# Mutating a nanobody against a helix-turn-helix protein

The target is a DNA-binding helix-turn-helix protein from Alphaproteobacteria.

Target sequence: MNAAQCRMARAALQLGVRELAALASVSPTTITRLERGEPLYDRTVTAIRAALEEAGVIFVDENGEGPGVRLRKG

Starting nanobody, numbered sequentially along the chain: QVQLVESGGGLVQAGASLRLSCAASGSFDSSSYSVMGWYRQAPGKQRELVAAINVKKGTTNYADSVKGRFTISRDRAKNMVYLQMNSLKPEDTAVYYCNFLRLRGGRITHSWGQGTQVTVSS

Structure prediction before any mutation:
């Protein structure tokens, strides 16, 4: 999961930075740093990704096109 | 289902303090993906999250505009969430809503209280 995918996921879920931070038990600054493309520990990225996946986000790897997200049909 | 009832709002002067209370009833999910929070909505503005506490881990976060003045806390035994609001400013005037935010089964859900009015006069 990269910076753009995190922004796409939040937009799709209509989640603010503080809401995601609260759900993932990280600081809002951690989300902001991720979305600027700043390096984070793998464990921290995994925790944020796990919260987004629990919310119904599917992360899509590069496949000739750039990486993206989809929403699980519920 | 979680049901939420706020209390403690009112009219106060700038610089005063108020303590908002939120009584929660129903089953709480103890997962790390559940958050109790206080949102506010001023006239003509969108509702914003001002303070949040993770139900399982107890971590808190705050909007920059209230940091250092507002404190969110929880009493697990009484199923109560509080917002201590110090050094109130006219800009804090809004309807304050208690909220339970949960990620479950591929869904985001919010449970909202009815809201309590806070008015801060200059």
């Amino acid at each position: 999961m990269n910076a753009a995918q995190c922004r796409m996921a939040r937009a799709a879920l209509q989640l603010g930075v503080r809401e995601l931070a609260a759900l993932a038990s990280v600081s809002p600054t951690t989300i902001t740093r991720l979305e600027r493309g700043e390096p984070l520990y793998d464990r921290t990225v995994t925790a944020i990704r796990a919260a987004l996946e629990e919310a119904g986000v599917i992360f899509v790897d590069e496949n000739g096109e750039g990486p993206g997200v989809r929403l699980r049909k519920g | 289902q979680v049901q939420l009832v706020e209390s403690g709002g009112g009219l106060v002067q700038a610089g005063a303090s108020l303590r908002l209370s939120c009584a929660a009833s129903g089953s709480f999910d103890s997962s790390s993906y559940s958050v109790m929070g206080w949102y506010r909505q001023a006239p003509g503005k969108q509702r914003e999250l001002v303070a949040a506490i993770n139900v399982k881990k107890g971590t808190t976060n705050y909007a920059d505009s209230v940091k250092g003045r507002f404190t969110i806390s929880r009493d697990r035994a009484k199923n109560m969430v509080y917002l201590q609001m110090n050094s109130l400013k006219p800009e804090d005037t809004a309807v304050y809503y208690c909220n339970f935010l949960r990620l479950r089964g591929g869904r985001i859900t919010h449970s909202w209280g009815q809201g309590t009015q806070v008015t801060v006069s200059s």

All structures and binding effects described here are computed predictions rather than measurements.

1. What happens when the starting nanobody, the first parent, changes lysine 57 to glutamine and histidine 110 to asparagine? Result: The mutant is predicted to impair binding and is set aside. In CDR2, Gln57 rests against target Ser25, which lysine only grazed, while CDR3 position 110 loses its faint contact with target Glu19. Target Arg18 trades a hydrogen bond with the nanobody's Leu49 backbone for bonds to its Tyr62 and Asp64. Leu49 also leaves target Glu19, so the cost may lie in this framework rearrangement.

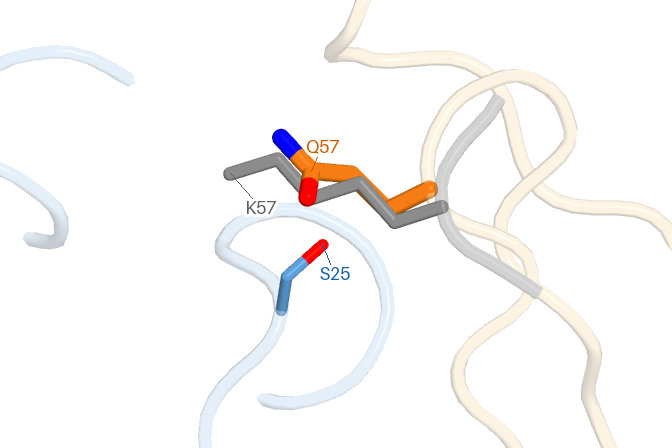
Lysine 57 to glutamine beside target Ser25, with the old side chain gray, the new one orange and target residues blue. Only one of the repeated predictions is pictured each time, with dashes for its possible hydrogen bonds; the discussion ignores those that don't recur across predictions.

2. How does the nanobody respond to serine 34 to alanine and arginine 104 to serine? Result: Binding is predicted to improve, and this mutant becomes the parent. Before and after, CDR1 position 34 only brushes target Leu23, and CDR3 position 104 only brushes target Glu54. Framework Ala63 gains contact with target Arg18, but the contacts offer no clear explanation.

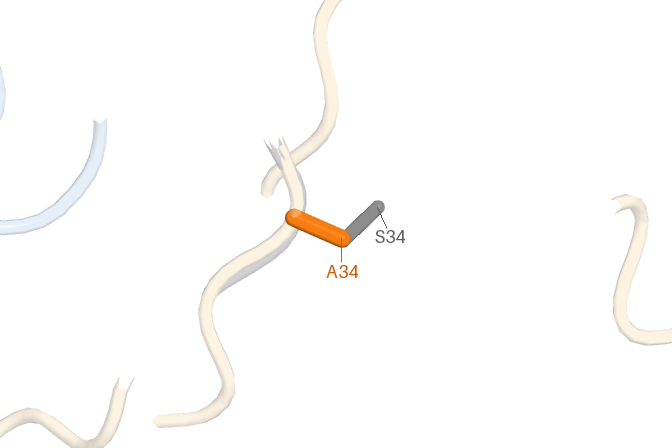
Serine 34 to alanine, with no target residue near enough to draw.

3. What follows from asparagine 61 to histidine and glycine 106 to proline? Result: The model makes this mutant less likely to bind, so the parent stays. His61 in CDR2 keeps asparagine's contact with target Pro28 and adds target Ala21, Ala22 and a hydrogen bond to the Val26 backbone. In CDR3, Pro106 lies against the target's C-terminal tail, but glycine's backbone hydrogen bond with target Glu54 disappears, perhaps because proline has no amide hydrogen. The nanobody's Leu49 also loses its bond to target Arg18.

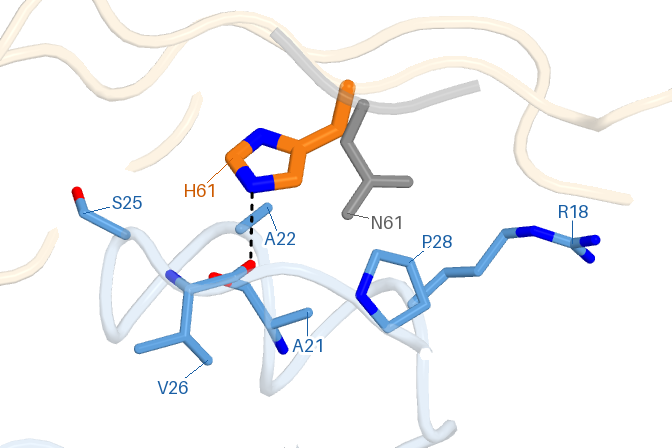
Asparagine 61 to histidine among target Arg18, Ala21, Ala22, Val26 and Pro28.

4. What is the effect of valine 35 to alanine and isoleucine 108 to valine? Result: The pair is predicted to stabilize the complex and is carried forward. Ala35 in CDR1 keeps target Ala22 but gives up Leu23. Val108 in CDR3 touches target Leu13 and Leu15, where the parent's isoleucine touched Leu13 and Ala55. The smaller side chains may let CDR2 settle: its Asn54 now lies against target Ser25, and its Asn61 hydrogen-bonds to the target's Arg18 backbone.

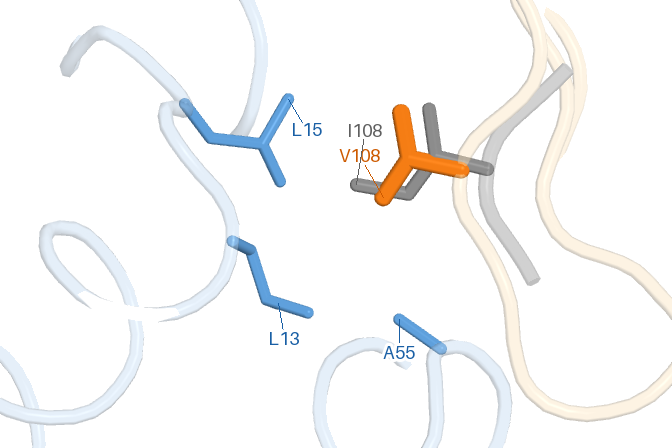
Isoleucine 108 to valine near target Leu13, Leu15 and Ala55.

5. How does the design fare with asparagine 61 to arginine and leucine 103 to tyrosine? Result: By the model it is far less likely to bind, and it is dropped. No reliable binding arrangement emerges. In the parent, Asn61 bonds to the target's Arg18 backbone, and Leu103 in CDR3 sits on target Leu23, Ala51, Glu54 and Ala55. Both replacements are bulkier, and either could disrupt that fit.

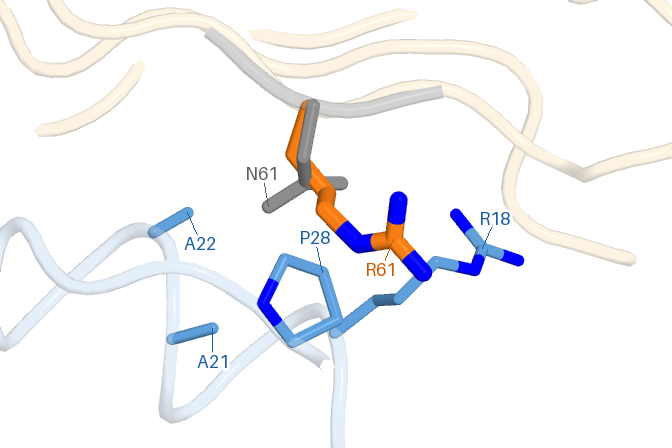
Asparagine 61 to arginine, overlaid on the parent's pose near target Arg18, Ala21, Ala22 and Pro28.

6. What do lysine 57 to glycine and arginine 102 to tryptophan do? Result: They are predicted to destabilize the complex and are not kept. Gly57 loses lysine's contact with target Ser25, while Trp102 in CDR3, like arginine, only skims target Leu23. Target Ser25 switches its hydrogen bond from the nanobody's Thr59 to its Asn54, and framework Leu49 loses its bond to target Arg18. Glycine's flexibility may unsettle CDR2.

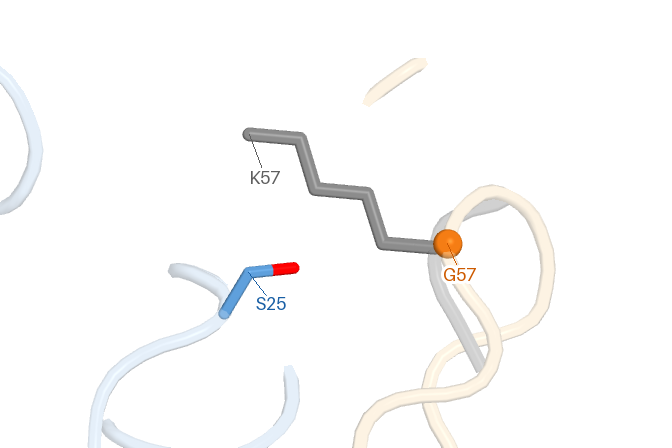
Lysine 57 to glycine beside target Ser25.

7. What happens with serine 31 to tyrosine and serine 32 to lysine? Result: This mutant is more likely to bind, by the model, and takes over as parent. Neither new CDR1 side chain touches the target steadily, and Ser32's faint contact with target Leu23 is gone. The contacts do not explain the gain.

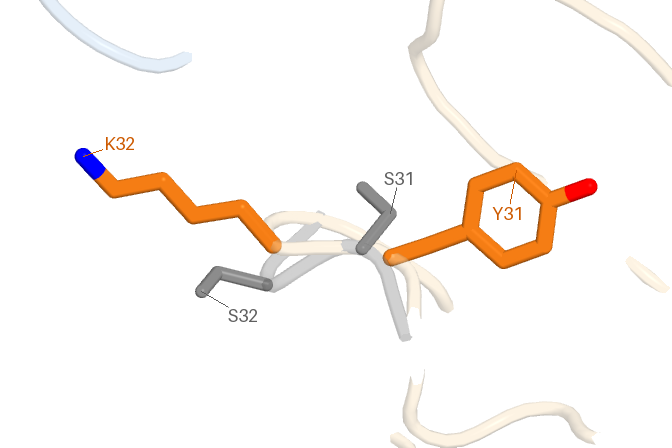
Serine 31 to tyrosine and serine 32 to lysine, with no target residue close enough to show.

8. What comes of leucine 103 to lysine and valine 108 to alanine? Result: These mutations are predicted to impair binding, and the parent stands. Lys103 forms a salt bridge with target Glu54 but abandons target Leu23, Ala51 and Ala55. Ala108 leaves target Leu13 for Ala55, forming a backbone hydrogen bond there as the nanobody's Arg107 loses its own. An exposed charge pair may be poor compensation for uncovering a nonpolar patch.

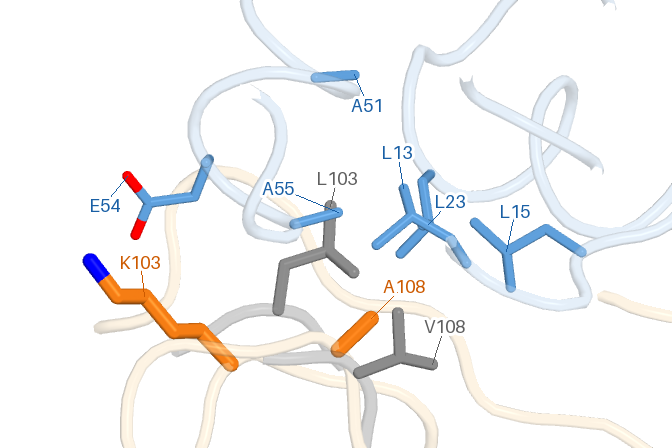
Leucine 103 to lysine and valine 108 to alanine, with target Leu13, Leu15, Leu23, Ala51, Glu54 and Ala55.

9. How does the nanobody respond to alanine 35 to tyrosine and valine 108 to leucine? Result: A large destabilization of the complex is predicted, so neither is kept. Tyr35 contacts target Leu23 instead of Ala22, and Leu108 reaches target Leu15 as well as Leu13. Elsewhere, the nanobody's Asn61 stops packing against target Arg18, its Leu101 leaves target Glu19, and its Arg107 loses the bond to target Ala55. The added bulk may hold the surfaces apart.

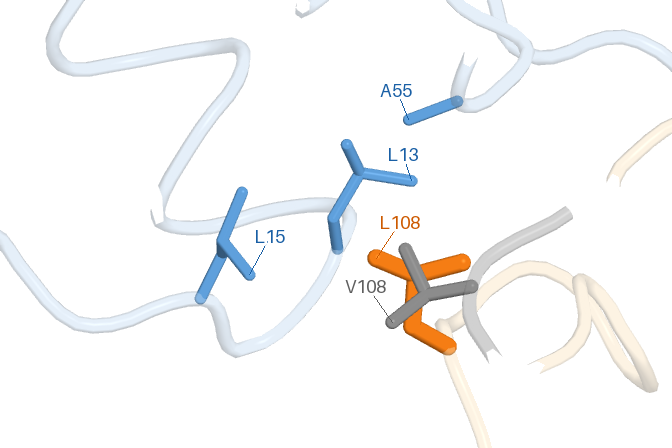
Valine 108 to leucine near target Leu13, Leu15 and Ala55.

10. What is the effect of asparagine 54 to aspartate and arginine 107 to tyrosine? Result: Binding is predicted to be greatly impaired, and the parent remains. The nanobody's Asn54 hydrogen-bonds to the backbone of target Ala22 and Leu23. Aspartate has a similar shape but cannot donate hydrogen bonds to backbone carbonyls, and it bonds to target Ser25 instead. Tyr107 only grazes the target and lacks arginine's backbone bond with target Ala55, so both mutations may contribute.

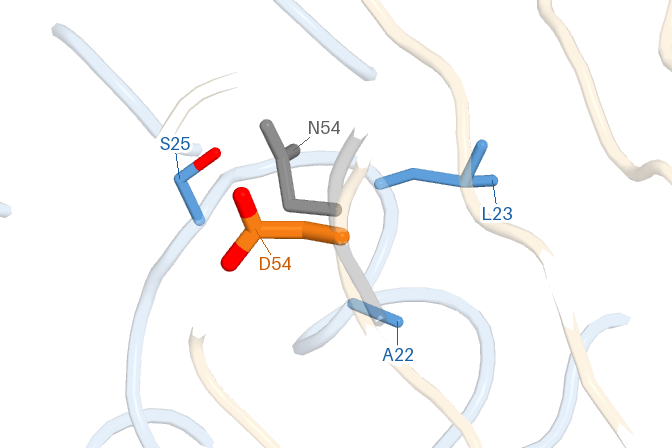
Asparagine 54 to aspartate beside target Ala22, Leu23 and Ser25.

11. What follows from asparagine 61 to glutamate and leucine 103 to histidine? Result: The model finds this mutant much less likely to bind, and it is discarded. Glu61 lies against target Ala21, Ala22 and Pro28 but loses asparagine's hydrogen bond to the target's Arg18 backbone, which a carboxylate is poorly suited to make. His103 bonds to the target's Glu54 backbone yet leaves Leu23 and Ala51, suggesting again that polar contacts do not replace leucine's packing.

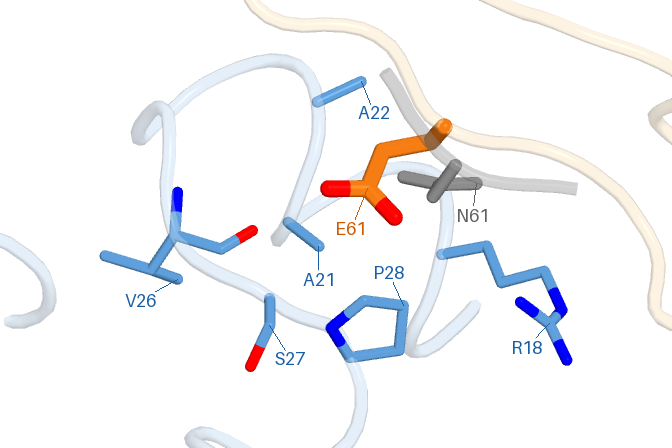
Asparagine 61 to glutamate among target Arg18, Ala21, Ala22 and Pro28.

12. What do alanine 34 to arginine and asparagine 54 to valine do? Result: They are predicted to destabilize the complex greatly and are left behind. The nanobody docks differently. Arg34, where alanine only brushed target Leu23, bonds to the target's Glu54 backbone but approaches the like charge of target Arg72. Val54 touches target Leu23 and Glu54 without asparagine's hydrogen bonds, whose loss may release the original pose.

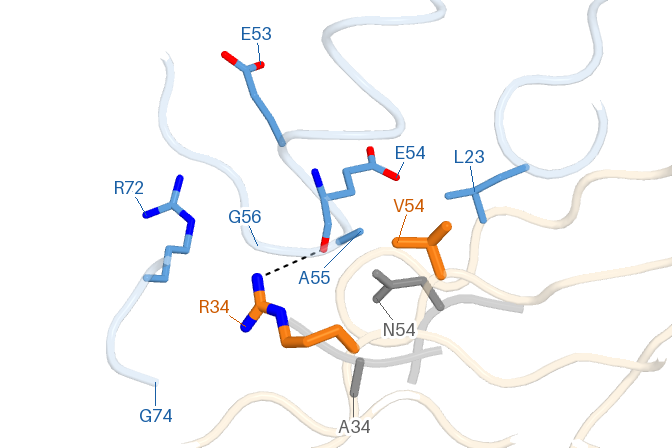
Alanine 34 to arginine and asparagine 54 to valine near target Leu23, Glu54, Ala55 and Arg72, with the parent overlaid on the mutant's pose.

13. How does the design fare with asparagine 54 to valine and arginine 102 to methionine? Result: Predicted binding is severely impaired, and the parent is retained. The model cannot place this mutant with confidence. Since the nanobody's Arg102 hardly meets target Leu23, the loss of Asn54's hydrogen bonds is the likelier cause, though valine is never tested alone.

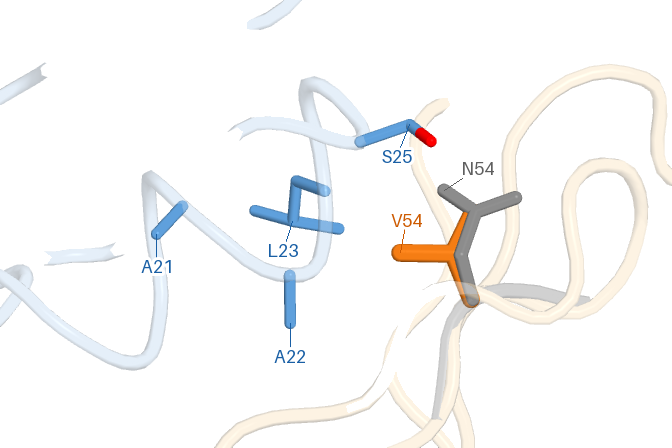
Asparagine 54 to valine, superimposed on the parent's pose near target Ala21, Ala22, Leu23 and Ser25.

14. What happens with alanine 35 to isoleucine and asparagine 54 to threonine? Result: This mutant is far less likely to bind, by the model, and is set aside. Ile35 adds target Leu23 to alanine's contact with Ala22, but Thr54 merely skims target Ala22 and Ser25. The nanobody's Thr59 and Asn61 also lose their hydrogen bonds to the target. Threonine may be too short to replace the amide, and isoleucine may push CDR2 away.

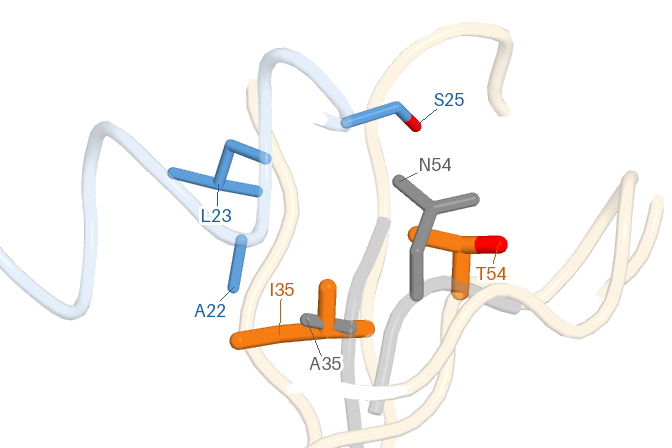
Alanine 35 to isoleucine and asparagine 54 to threonine beside target Ala22, Leu23 and Ser25.

15. What comes of tyrosine 33 to methionine and serine 104 to glutamate? Result: The pair is predicted to impair binding, so the parent stays. Met33 in CDR1 keeps tyrosine's contacts with target Ala50 and Ala51 but not Glu54. The nanobody's Glu104 loses serine's faint contact with target Glu54, possibly through charge repulsion, and its Arg107 no longer bonds to target Ala55.

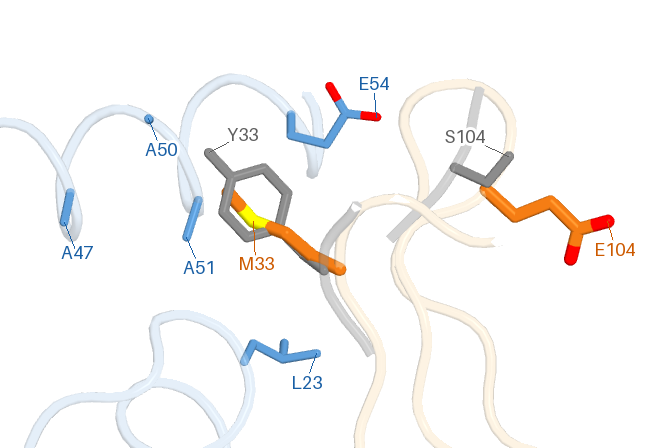
Tyrosine 33 to methionine and serine 104 to glutamate near target Leu23, Ala50, Ala51 and Glu54.

16. What is the effect of alanine 35 to leucine and asparagine 54 to glutamate? Result: The complex is predicted to be strongly destabilized, and the mutant is dropped. Leu35 covers target Leu23 as well as Ala22, but the new glutamate only grazes target Ala22 and Ser25. Asparagine's hydrogen bonds vanish, along with those from the nanobody's Leu49, Thr59 and Asn61. Extra nonpolar contact apparently cannot make up for this network.

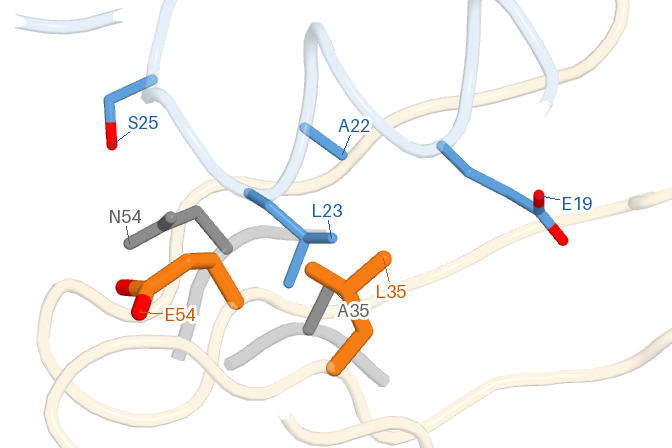
Alanine 35 to leucine and asparagine 54 to glutamate beside target Glu19, Ala22, Leu23 and Ser25.

17. How does the nanobody respond to lysine 32 to aspartate and leucine 103 to isoleucine? Result: Predicted binding is essentially unchanged, and the parent is kept. Position 32 makes no lasting target contact with either charge. Ile103 covers target Leu23, Ala51, Glu54 and Ala55 just as leucine does, suggesting that either aliphatic shape fits. The nanobody's Tyr33 gains target Leu23, while its Arg107 loses the bond to target Ala55.

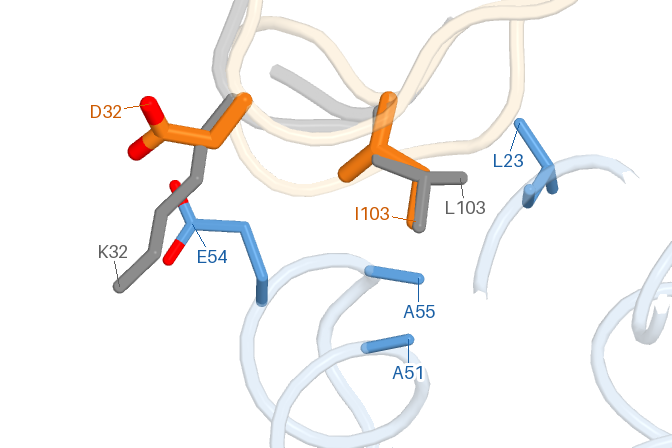
Lysine 32 to aspartate and leucine 103 to isoleucine, with target Leu23, Ala51, Glu54 and Ala55.

The best design is mutant 7, which carries Tyr31, Lys32, Ala34, Ala35, Ser104 and Val108. It is predicted to bind far better than the starting nanobody, with a confidently modelled interface.

Final sequence: QVQLVESGGGLVQAGASLRLSCAASGSFDSYKYAAMGWYRQAPGKQRELVAAINVKKGTTNYADSVKGRFTISRDRAKNMVYLQMNSLKPEDTAVYYCNFLRLSGGRVTHSWGQGTQVTVSS

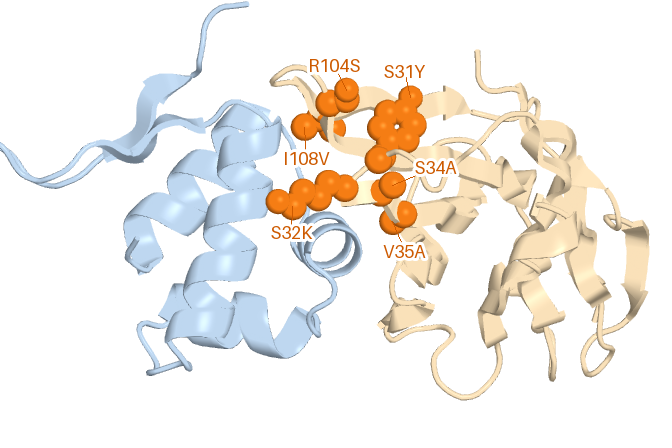
The final complex, with the target pale blue, the nanobody pale orange and side chains that differ from the start as orange spheres.

What does this target want from a binder? Because mutations come in pairs, individual preferences are inferences. The predictions favor small amides in CDR2: Asn54 for the backbone of target Ala22 and Leu23, and Asn61 for that of target Arg18. Every mutant replacing either is predicted to bind worse. Nanobody Lys57 and Thr59 support them at target Ser25, while framework Tyr39 and Leu49 hold target Glu19 and Arg18.

On the nonpolar surface, the predictions favor leucine or isoleucine at nanobody position 103, over target Leu23, Ala51 and Ala55. Around it, Leu101 meets target Glu19 and Leu23, Tyr33 meets target Ala50, Ala51 and Glu54, and Val108 meets target Leu13. Small residues appear to suit nanobody positions 34 and 35.

The predictions argue against bulk at nanobody position 35, polar or aromatic side chains at 103, and trading the Leu49 backbone bond to target Arg18 for a salt bridge from nanobody Asp64.